# Side-chain swaps in a minibinder against a virion structural protein

A phenylalanine on a loop was the landmark of this site on the target, a virion structural protein. The site also took in a short helical stretch, strands rich in aliphatic side chains and a tyrosine on another loop. The binder was a helical miniprotein of 67 residues.

Target sequence: MATGTLATVARKFHHDLVHYVSTPVAYTTLTGTIGTVPAGALVVDAGFVVTTPFAGVTPQTIDMGTAADPDGFATALVITAAGLKAADELATSDDLYIATDTTLTYTLSAGATVSAGAGYAFVAYIIANRGA

Starting binder: SHLYVSEAEFERAMREIERLADPGDEEAQMYMMRFRRLWKAMPGNPEGRRALFDIMMELIELLRQQQ

Predicted structure:
Amino acid sequence: MATGTLATVARKFHHDLVHYVSTPVAYTTLTGTIGTVPAGALVVDAGFVVTTPFAGVTPQTIDMGTAADPDGFATALVITAAGLKAADELATSDDLYIATDTTLTYTLSAGATVSAGAGYAFVAYIIANRGA
Amino acid sequence: SHLYVSEAEFERAMREIERLADPGDEEAQMYMMRFRRLWKAMPGNPEGRRALFDIMMELIELLRQQQ
């Protein structure tokens, strides 16, 4: 086994084929775009990093998805404590394959008395290179 | 819609990855697990399964270049 080759191929695969879109999110903006994912991609991760806990009387949550299915990647992910919150439902989502260039969205829960909150949403996707 | 990937083709690609990757390559093992989860999540989505297969072939090509 050559020195450094064990991790190099998987690291190159990760670097070349895995991409991220992300956006900052604050409690004052209930919906927004995370980014645009190109046709042919497969969504492999979605999550939210809480930097300032979202505070209110009711647990604050975030949905992530598309306009057609606003919670297709993450449904009611609880964001009331700092740190990374990862979506578990990707394994069962019908929206994992992106057939056409698609803008991904987030939606914070509404109607709660929310007085603080900040973080960023992210989605990771894989797409094959388009070599001939 | 026109490009069907069969279960046999998927499993053959998985076996090729396993054959080419070193037994201690934990990242390759992680991607094999993710590929199987993605395949199972898309039973009625031939376009998604084709996209997955194309990605698997990219990994196989990278592994072959290391030979």
């Amino acid at each position: 086994m050559a020195t450094g080759t064990l991790a190099t191929v998987a690291r190159k695969f990760h670097h070349d084929l895995v991409h991220y879109v992300s956006t900052p999110v604050a409690y004052t903006t209930l919906t927004g775009t995370i980014g645009t994912v190109p046709a042919g991609a497969l969504v492999v991760d979605a999550g939210f990093v809480v930097t300032t806990p979202f505070a209110g009387v009711t647990p604050q949550t975030i949905d992530m998805g598309t306009a057609a299915d606003p919670d297709g990647f993450a449904t009611a992910l609880v964001i009331t404590a700092a740190g990374l919150k990862a979506a578990d439902e990707l394994a069962t989502s019908d929206d994992l394959y992106i057939a056409t260039d698609t803008t991904l969205t987030y939606t914070l829960s509404a109607g709660a008395t929310v007085s603080a909150g900040a973080g960023y949403a992210f989605v990771a996707y894989i797409i094959a290179n388009r070599g001939a | 819609s026109h490009l069907y990937v069969s279960e046999a083709e998927f499993e053959r690609a998985m076996r090729e990855i396993e054959r080419l990757a070193d037994p201690g390559d934990e990242e390759a093992q992680m991607y094999m697990m993710r590929f199987r989860r993605l395949w199972k999540a898309m039973p009625g989505n031939p376009e998604g399964r084709r996209a997955l297969f194309d990605i698997m072939m990219e990994l196989i090509e990278l592994l072959r270049q290391q030979q």

At the start, binder residues Tyr31 and Phe35 in helix 2 and Ile55, Leu59 and Leu62 in helix 3 gathered around that phenylalanine, Phe13. The binder's Met42, Leu52 and Ile55 met target Leu42, while its Glu47 and Ala51 lay against target Tyr97. Nothing here was measured: all structures and binding outcomes are predictions.

## Round 1: R37L

With R37L in place, predicted binding was about the same as for the starting design. Neither arginine nor leucine at this helix 2 position kept a steady contact with the target. Elsewhere, binder Glu58 gained a hydrogen bond to the backbone of target Asn129, to no evident benefit. The swap was not kept.

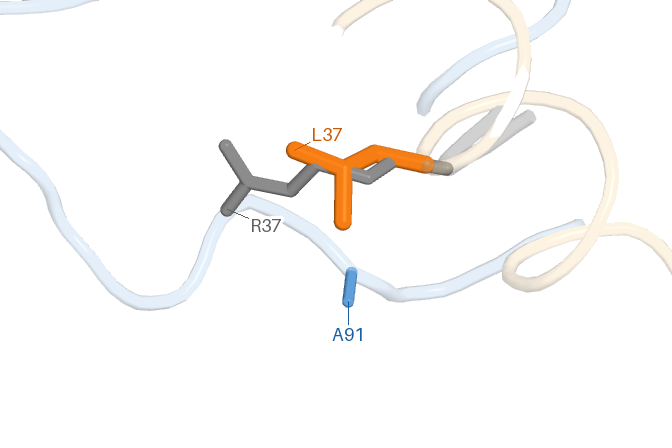
R37L near target Ala91, with the old side chain in gray, the new one in orange and the target in blue. In every panel, a dashed line is a polar contact in that particular model; the discussion ignores those that don't recur across predictions.

## Round 2: M42Y and N45I

In this binder, M42Y and N45I together reduced predicted binding. Both sat in the loop between helices 2 and 3, where Met42 had rested on target Leu42 and Asn45 had grazed target Tyr97. The variant could not be placed reliably on the target. A rigid ring may have fitted less well than flexible methionine, but neither swap could be blamed alone, and both were dropped.

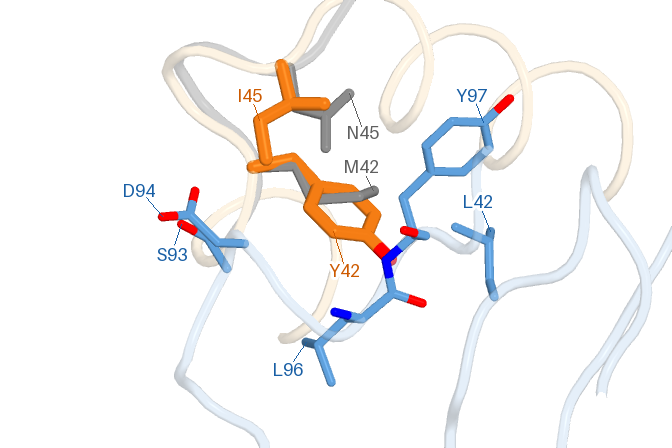
M42Y and N45I with target Leu42, Ser93, Asp94, Leu96 and Tyr97.

## Round 3: F35L

In the presence of F35L, modelled binding appeared unaffected. The smaller side chain in helix 2 lost touch with target Phe13, as did binder Leu62, and binder Glu27 lost its hydrogen bond to the backbone of target Arg11. New contacts, from binder Tyr31 to target Ala10 and from binder Glu58 to target Asn129, may have compensated. The binder kept Phe35.

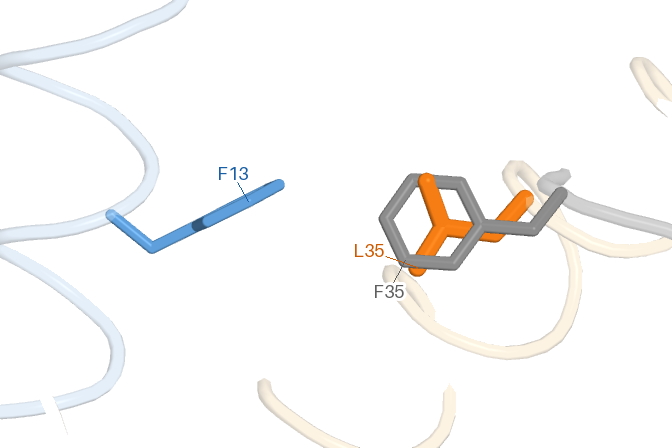
F35L beside target Phe13.

## Round 4: L38R

The binder was modified through L38R, and its predicted affinity fell sharply. Leu38, in helix 2, had lightly brushed target Leu42, Val43, Val44 and Leu96, and with arginine no dependable complex emerged. Those neighbours are all hydrophobic, so the likely cost was burying a long, charged side chain among them. Leucine stayed.

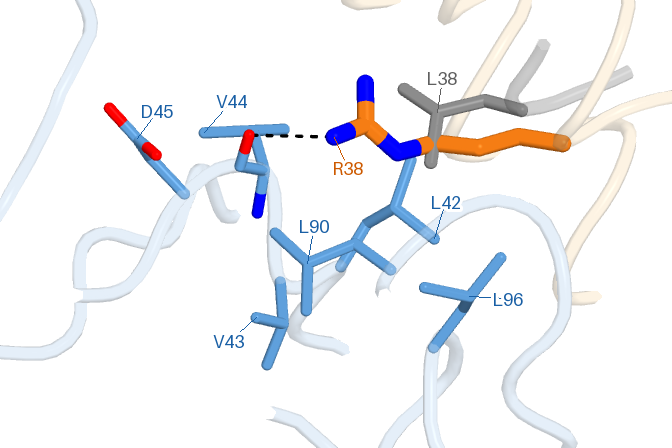
L38R with target Leu42, Val43, Val44, Asp45, Leu90 and Leu96.

## Round 5: D54M

With D54M, computed binding held steady. Aspartate and methionine alike only skimmed target Ala128 from helix 3. The position seemed too peripheral for a hydrophobic side chain to gain anything over a charged one, and the swap was set aside.

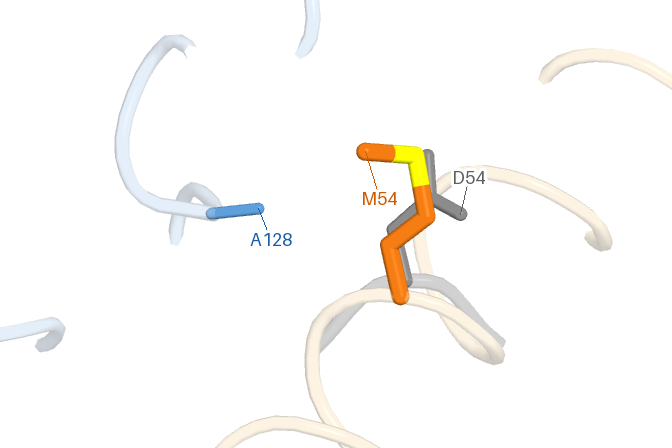
D54M next to target Ala128.

## Round 6: A51E and D54E

With A51E and D54E in place, predicted binding was far weaker than for the best design so far, still the starting one. In helix 3, Ala51 had sat against target Tyr97 and Asp54 at the fringe of target Ala128. The variant's position on the target was uncertain. A large, charged glutamate in alanine's place seemed the likelier trouble, since position 54 had tolerated methionine, but the swaps were not separated. Neither was kept.

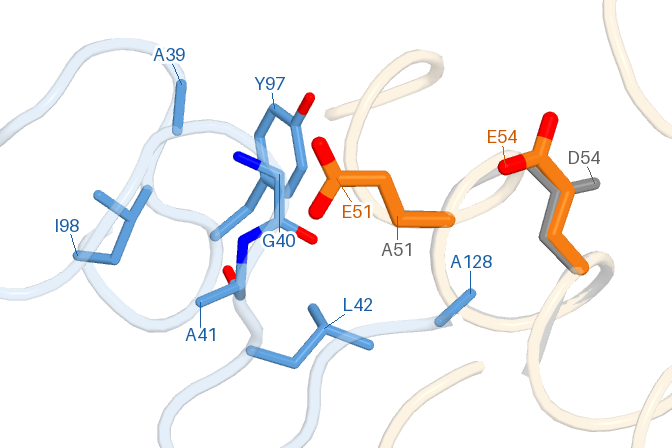
A51E and D54E laid onto the earlier design's pose, with target residues including Gly40, Leu42, Tyr97 and Ala128.

## Round 7: N45L and I55V

In this binder, N45L and I55V greatly boosted predicted binding. In the loop, Leu45 settled against target Tyr97, which asparagine had hardly reached. In helix 3, Val55 kept isoleucine's contacts with target Ile126, Ile127 and Ala128 but gave up those with Phe13 and Leu42. Binder Ala51 now reached target Leu42, and binder Glu58 met target Asn129 and hydrogen-bonded to its backbone, while the bond from binder Glu27 to target Arg11 disappeared.

Leucine plausibly suited the tyrosine ring better than a polar amide did, and the smaller valine may have let helix 3 sit closer. The credit could not be divided, and both swaps were carried forward.

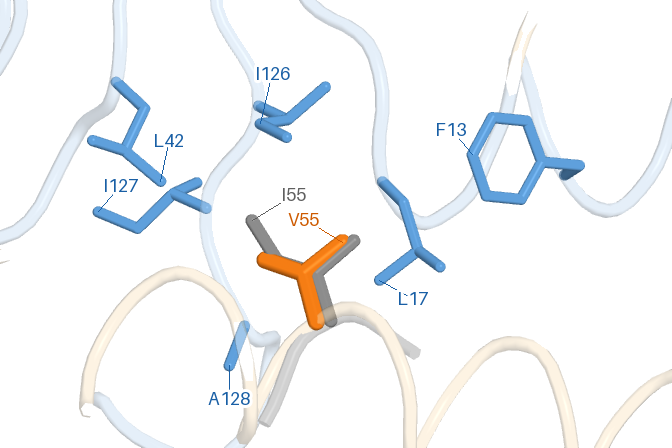
I55V with target Phe13, Leu17, Leu42, Ile126, Ile127 and Ala128.

## Round 8: A51M

In the presence of A51M, modelled binding appeared greatly diminished relative to the round 7 design. The methyl group of binder Ala51 had been tucked against target Leu42 and Tyr97, and methionine gave no trustworthy bound arrangement. Together with round 6, this suggested too little room for a long side chain, charged or not. Alanine stayed.

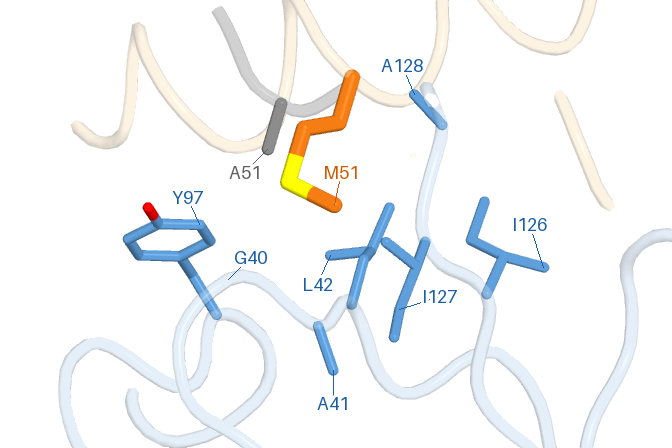
A51M among target residues including Gly40, Ala41, Leu42 and Tyr97.

## Round 9: M42I

The binder's loop was altered through M42I, and expected affinity fell. Where methionine had leaned on target Leu42, isoleucine only grazed that residue and Ser93. Binder Leu45 also lost target Tyr97 and binder Ala51 lost target Leu42, although binder Arg34 gained target Val44. The shorter, branched side chain probably lacked the reach to seat this loop, and it was not kept.

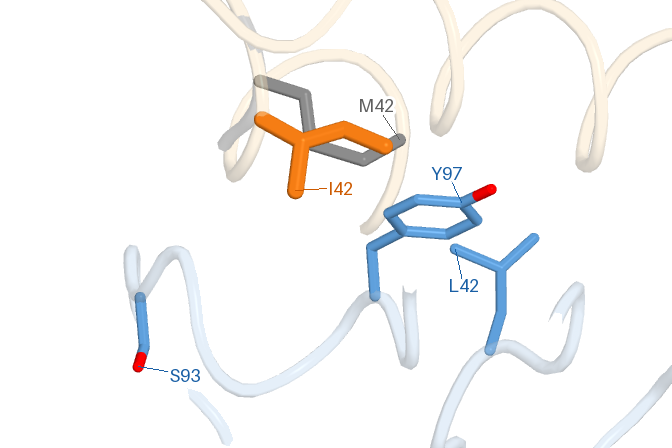
M42I with target Leu42, Ser93 and Tyr97.

## Round 10: R37I

With R37I, predicted binding weakened. Isoleucine touched target Ala91, whereas arginine had had no steady partner. Binder Arg34 gained a hydrogen bond to the backbone of target Val44, and binder Ala51 lost target Leu42. These contacts did not clearly explain the decline. Since leucine had been harmless here, isoleucine's branching near the backbone may have suited the helix poorly. Arginine stayed.

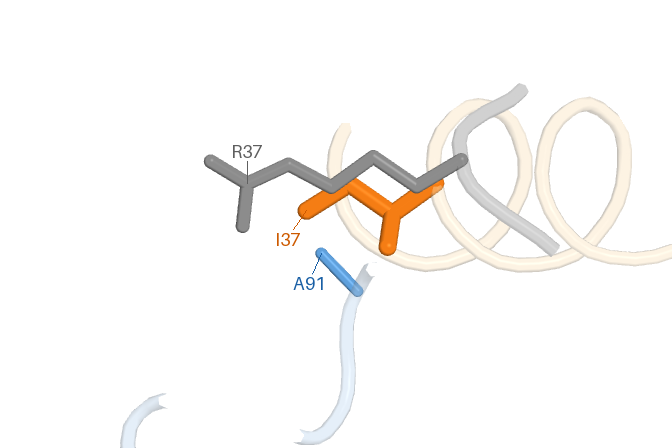
R37I beside target Ala91.

## Round 11: A41M

With A41M in place, computed binding was weaker than for the best design so far. From helix 2, methionine made full contact with target Leu96, which alanine had only brushed, but binder Leu38 lost its own contact with that residue. The longer side chain seemed to displace a neighbour instead of adding to the interface, and the swap was dropped.

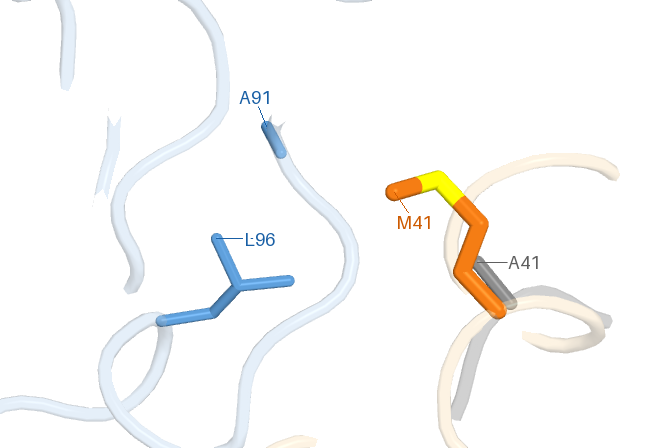
A41M with target Ala91 and Leu96, the old binder laid onto the new pose.

## Round 12: L62Q

In this binder, L62Q boosted predicted binding. Leu62, in helix 3, had lain against target Lys12 and Phe13, whereas glutamine only skimmed target Phe13 and Leu17. The binder shifted on the target: its Arg34 gained target Val44, its Glu27 left target Ala10, and its Tyr31 lost a hydrogen bond to target His14. A polar residue at this edge may have freed the helices to settle better, though the contacts alone did not account for the gain. The swap was carried forward.

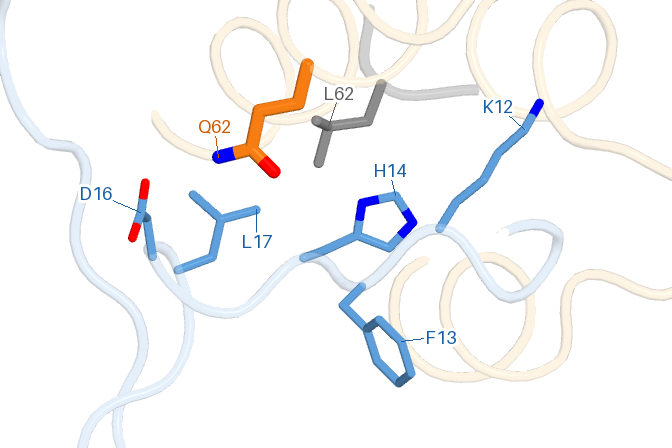
L62Q with target Lys12, Phe13, His14, Asp16 and Leu17.

## Round 13: R34W

In the presence of R34W, modelled binding appeared enhanced over the round 12 design. Arginine had reached only target Val44 from helix 2, while tryptophan spanned target Val18, Val44 and Ile126. Its broad indole ring probably covered these aliphatic strand residues better than a slender, charged chain could. Binder Arg37 also came to rest on target Leu90 and Ala91. This became the best design so far.

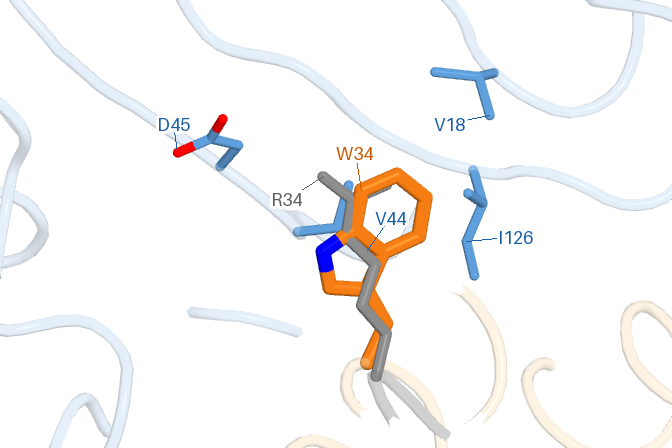
R34W with target Val18, Val44, Asp45 and Ile126.

## Round 14: R37Y and V55M

The binder was changed through R37Y and V55M, and its predicted affinity fell steeply. Binder Arg37 had lain along target Leu90 and Ala91 and hydrogen-bonded to the backbone of target Val44, while binder Val55 had fitted against target Ile126, Ile127 and Ala128. No reliable complex was obtained. Tyrosine may have broken the hydrogen bond, or methionine may have crowded the strand, but the pair left this open. Both swaps were dropped.

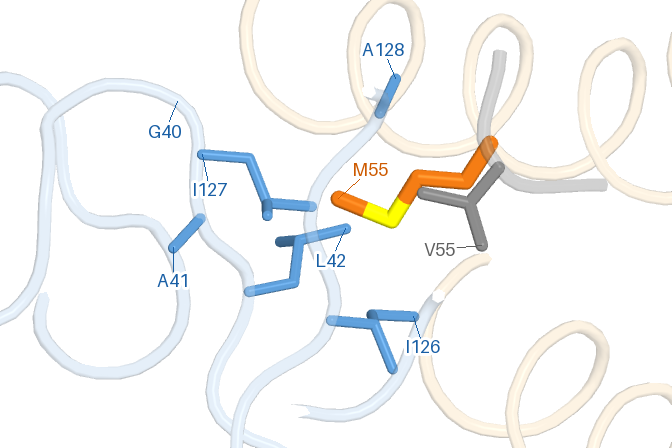
V55M with target Gly40, Ala41, Leu42, Ile126, Ile127 and Ala128.

## Round 15: R37V

With R37V, predicted binding weakened. Valine kept the contact with target Ala91 but lost target Leu90 and the hydrogen bond to target Val44, and binder Tyr31 slipped off target Phe13. Arginine's length and polar tip apparently mattered now, unlike in round 1, when it had no steady partner. Valine also branches near the backbone, as isoleucine does. Arginine was retained.

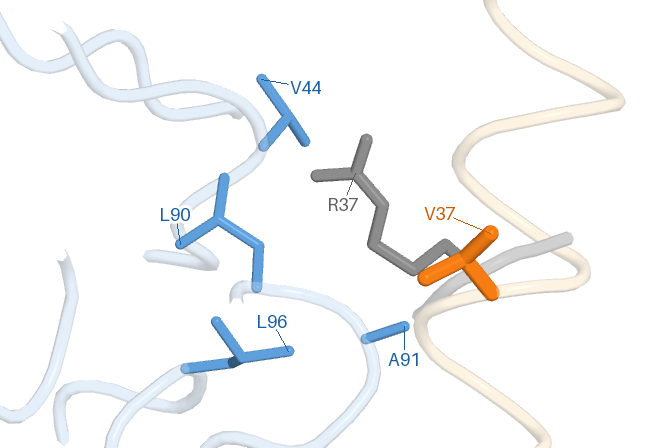
R37V with target Val44, Leu90, Ala91 and Leu96.

## Round 16: Y31E

With Y31E in place, expected binding was far weaker than for the best design so far. From helix 2, the tyrosine had covered target Phe13, Leu17 and Val18, whereas glutamate offered only a hydrogen bond to target His14. The binder's Trp34, Arg37 and Glu58 also lost target Ile126, Leu90 and Leu17, respectively. A carboxylate was presumably a poor substitute for a ring on this hydrophobic patch, and tyrosine stayed.

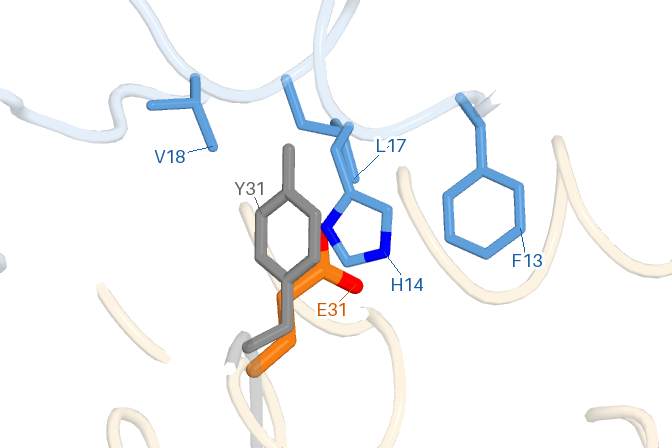
Y31E with target Phe13, His14, Leu17 and Val18.

## The best design and what the target wants

The best design overall came from round 13. It carried R34W, N45L, I55V and L62Q, and its predicted binding was far stronger than that of the start.

Final binder: SHLYVSEAEFERAMREIERLADPGDEEAQMYMMWFRRLWKAMPGLPEGRRALFDVMMELIEQLRQQQ

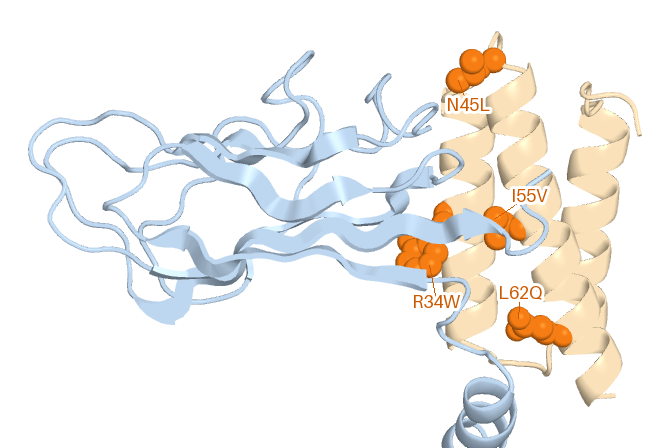
The whole final complex, with the target in pale blue, the binder in pale orange and the side chains that differ from the start as orange spheres.

The predictions favored a mostly hydrophobic face with closely matched side-chain sizes. On binder helix 2, that meant aromatic Tyr31 and Trp34 over target Phe13, Leu17, Val18, Val44 and Ile126, and nonpolar Leu38 against target Leu42 and Leu96. In the binder's loop, flexible Met42 and aliphatic Leu45 between them covered target Leu42 and Tyr97. On binder helix 3, small residues were favored: Ala51 against target Tyr97, and Val55 against target Ile126 to Ala128, although Val55 and Leu45 were only introduced together.

Polar residues had a place around this core. Binder Arg37 and Glu58 hydrogen-bonded to the target backbone at Val44 and Asn129, and glutamine was preferred to leucine at binder position 62. The predictions argued against glutamate at binder position 31, arginine at 38, long side chains at 41 and 51, isoleucine at 42, and isoleucine or valine at 37.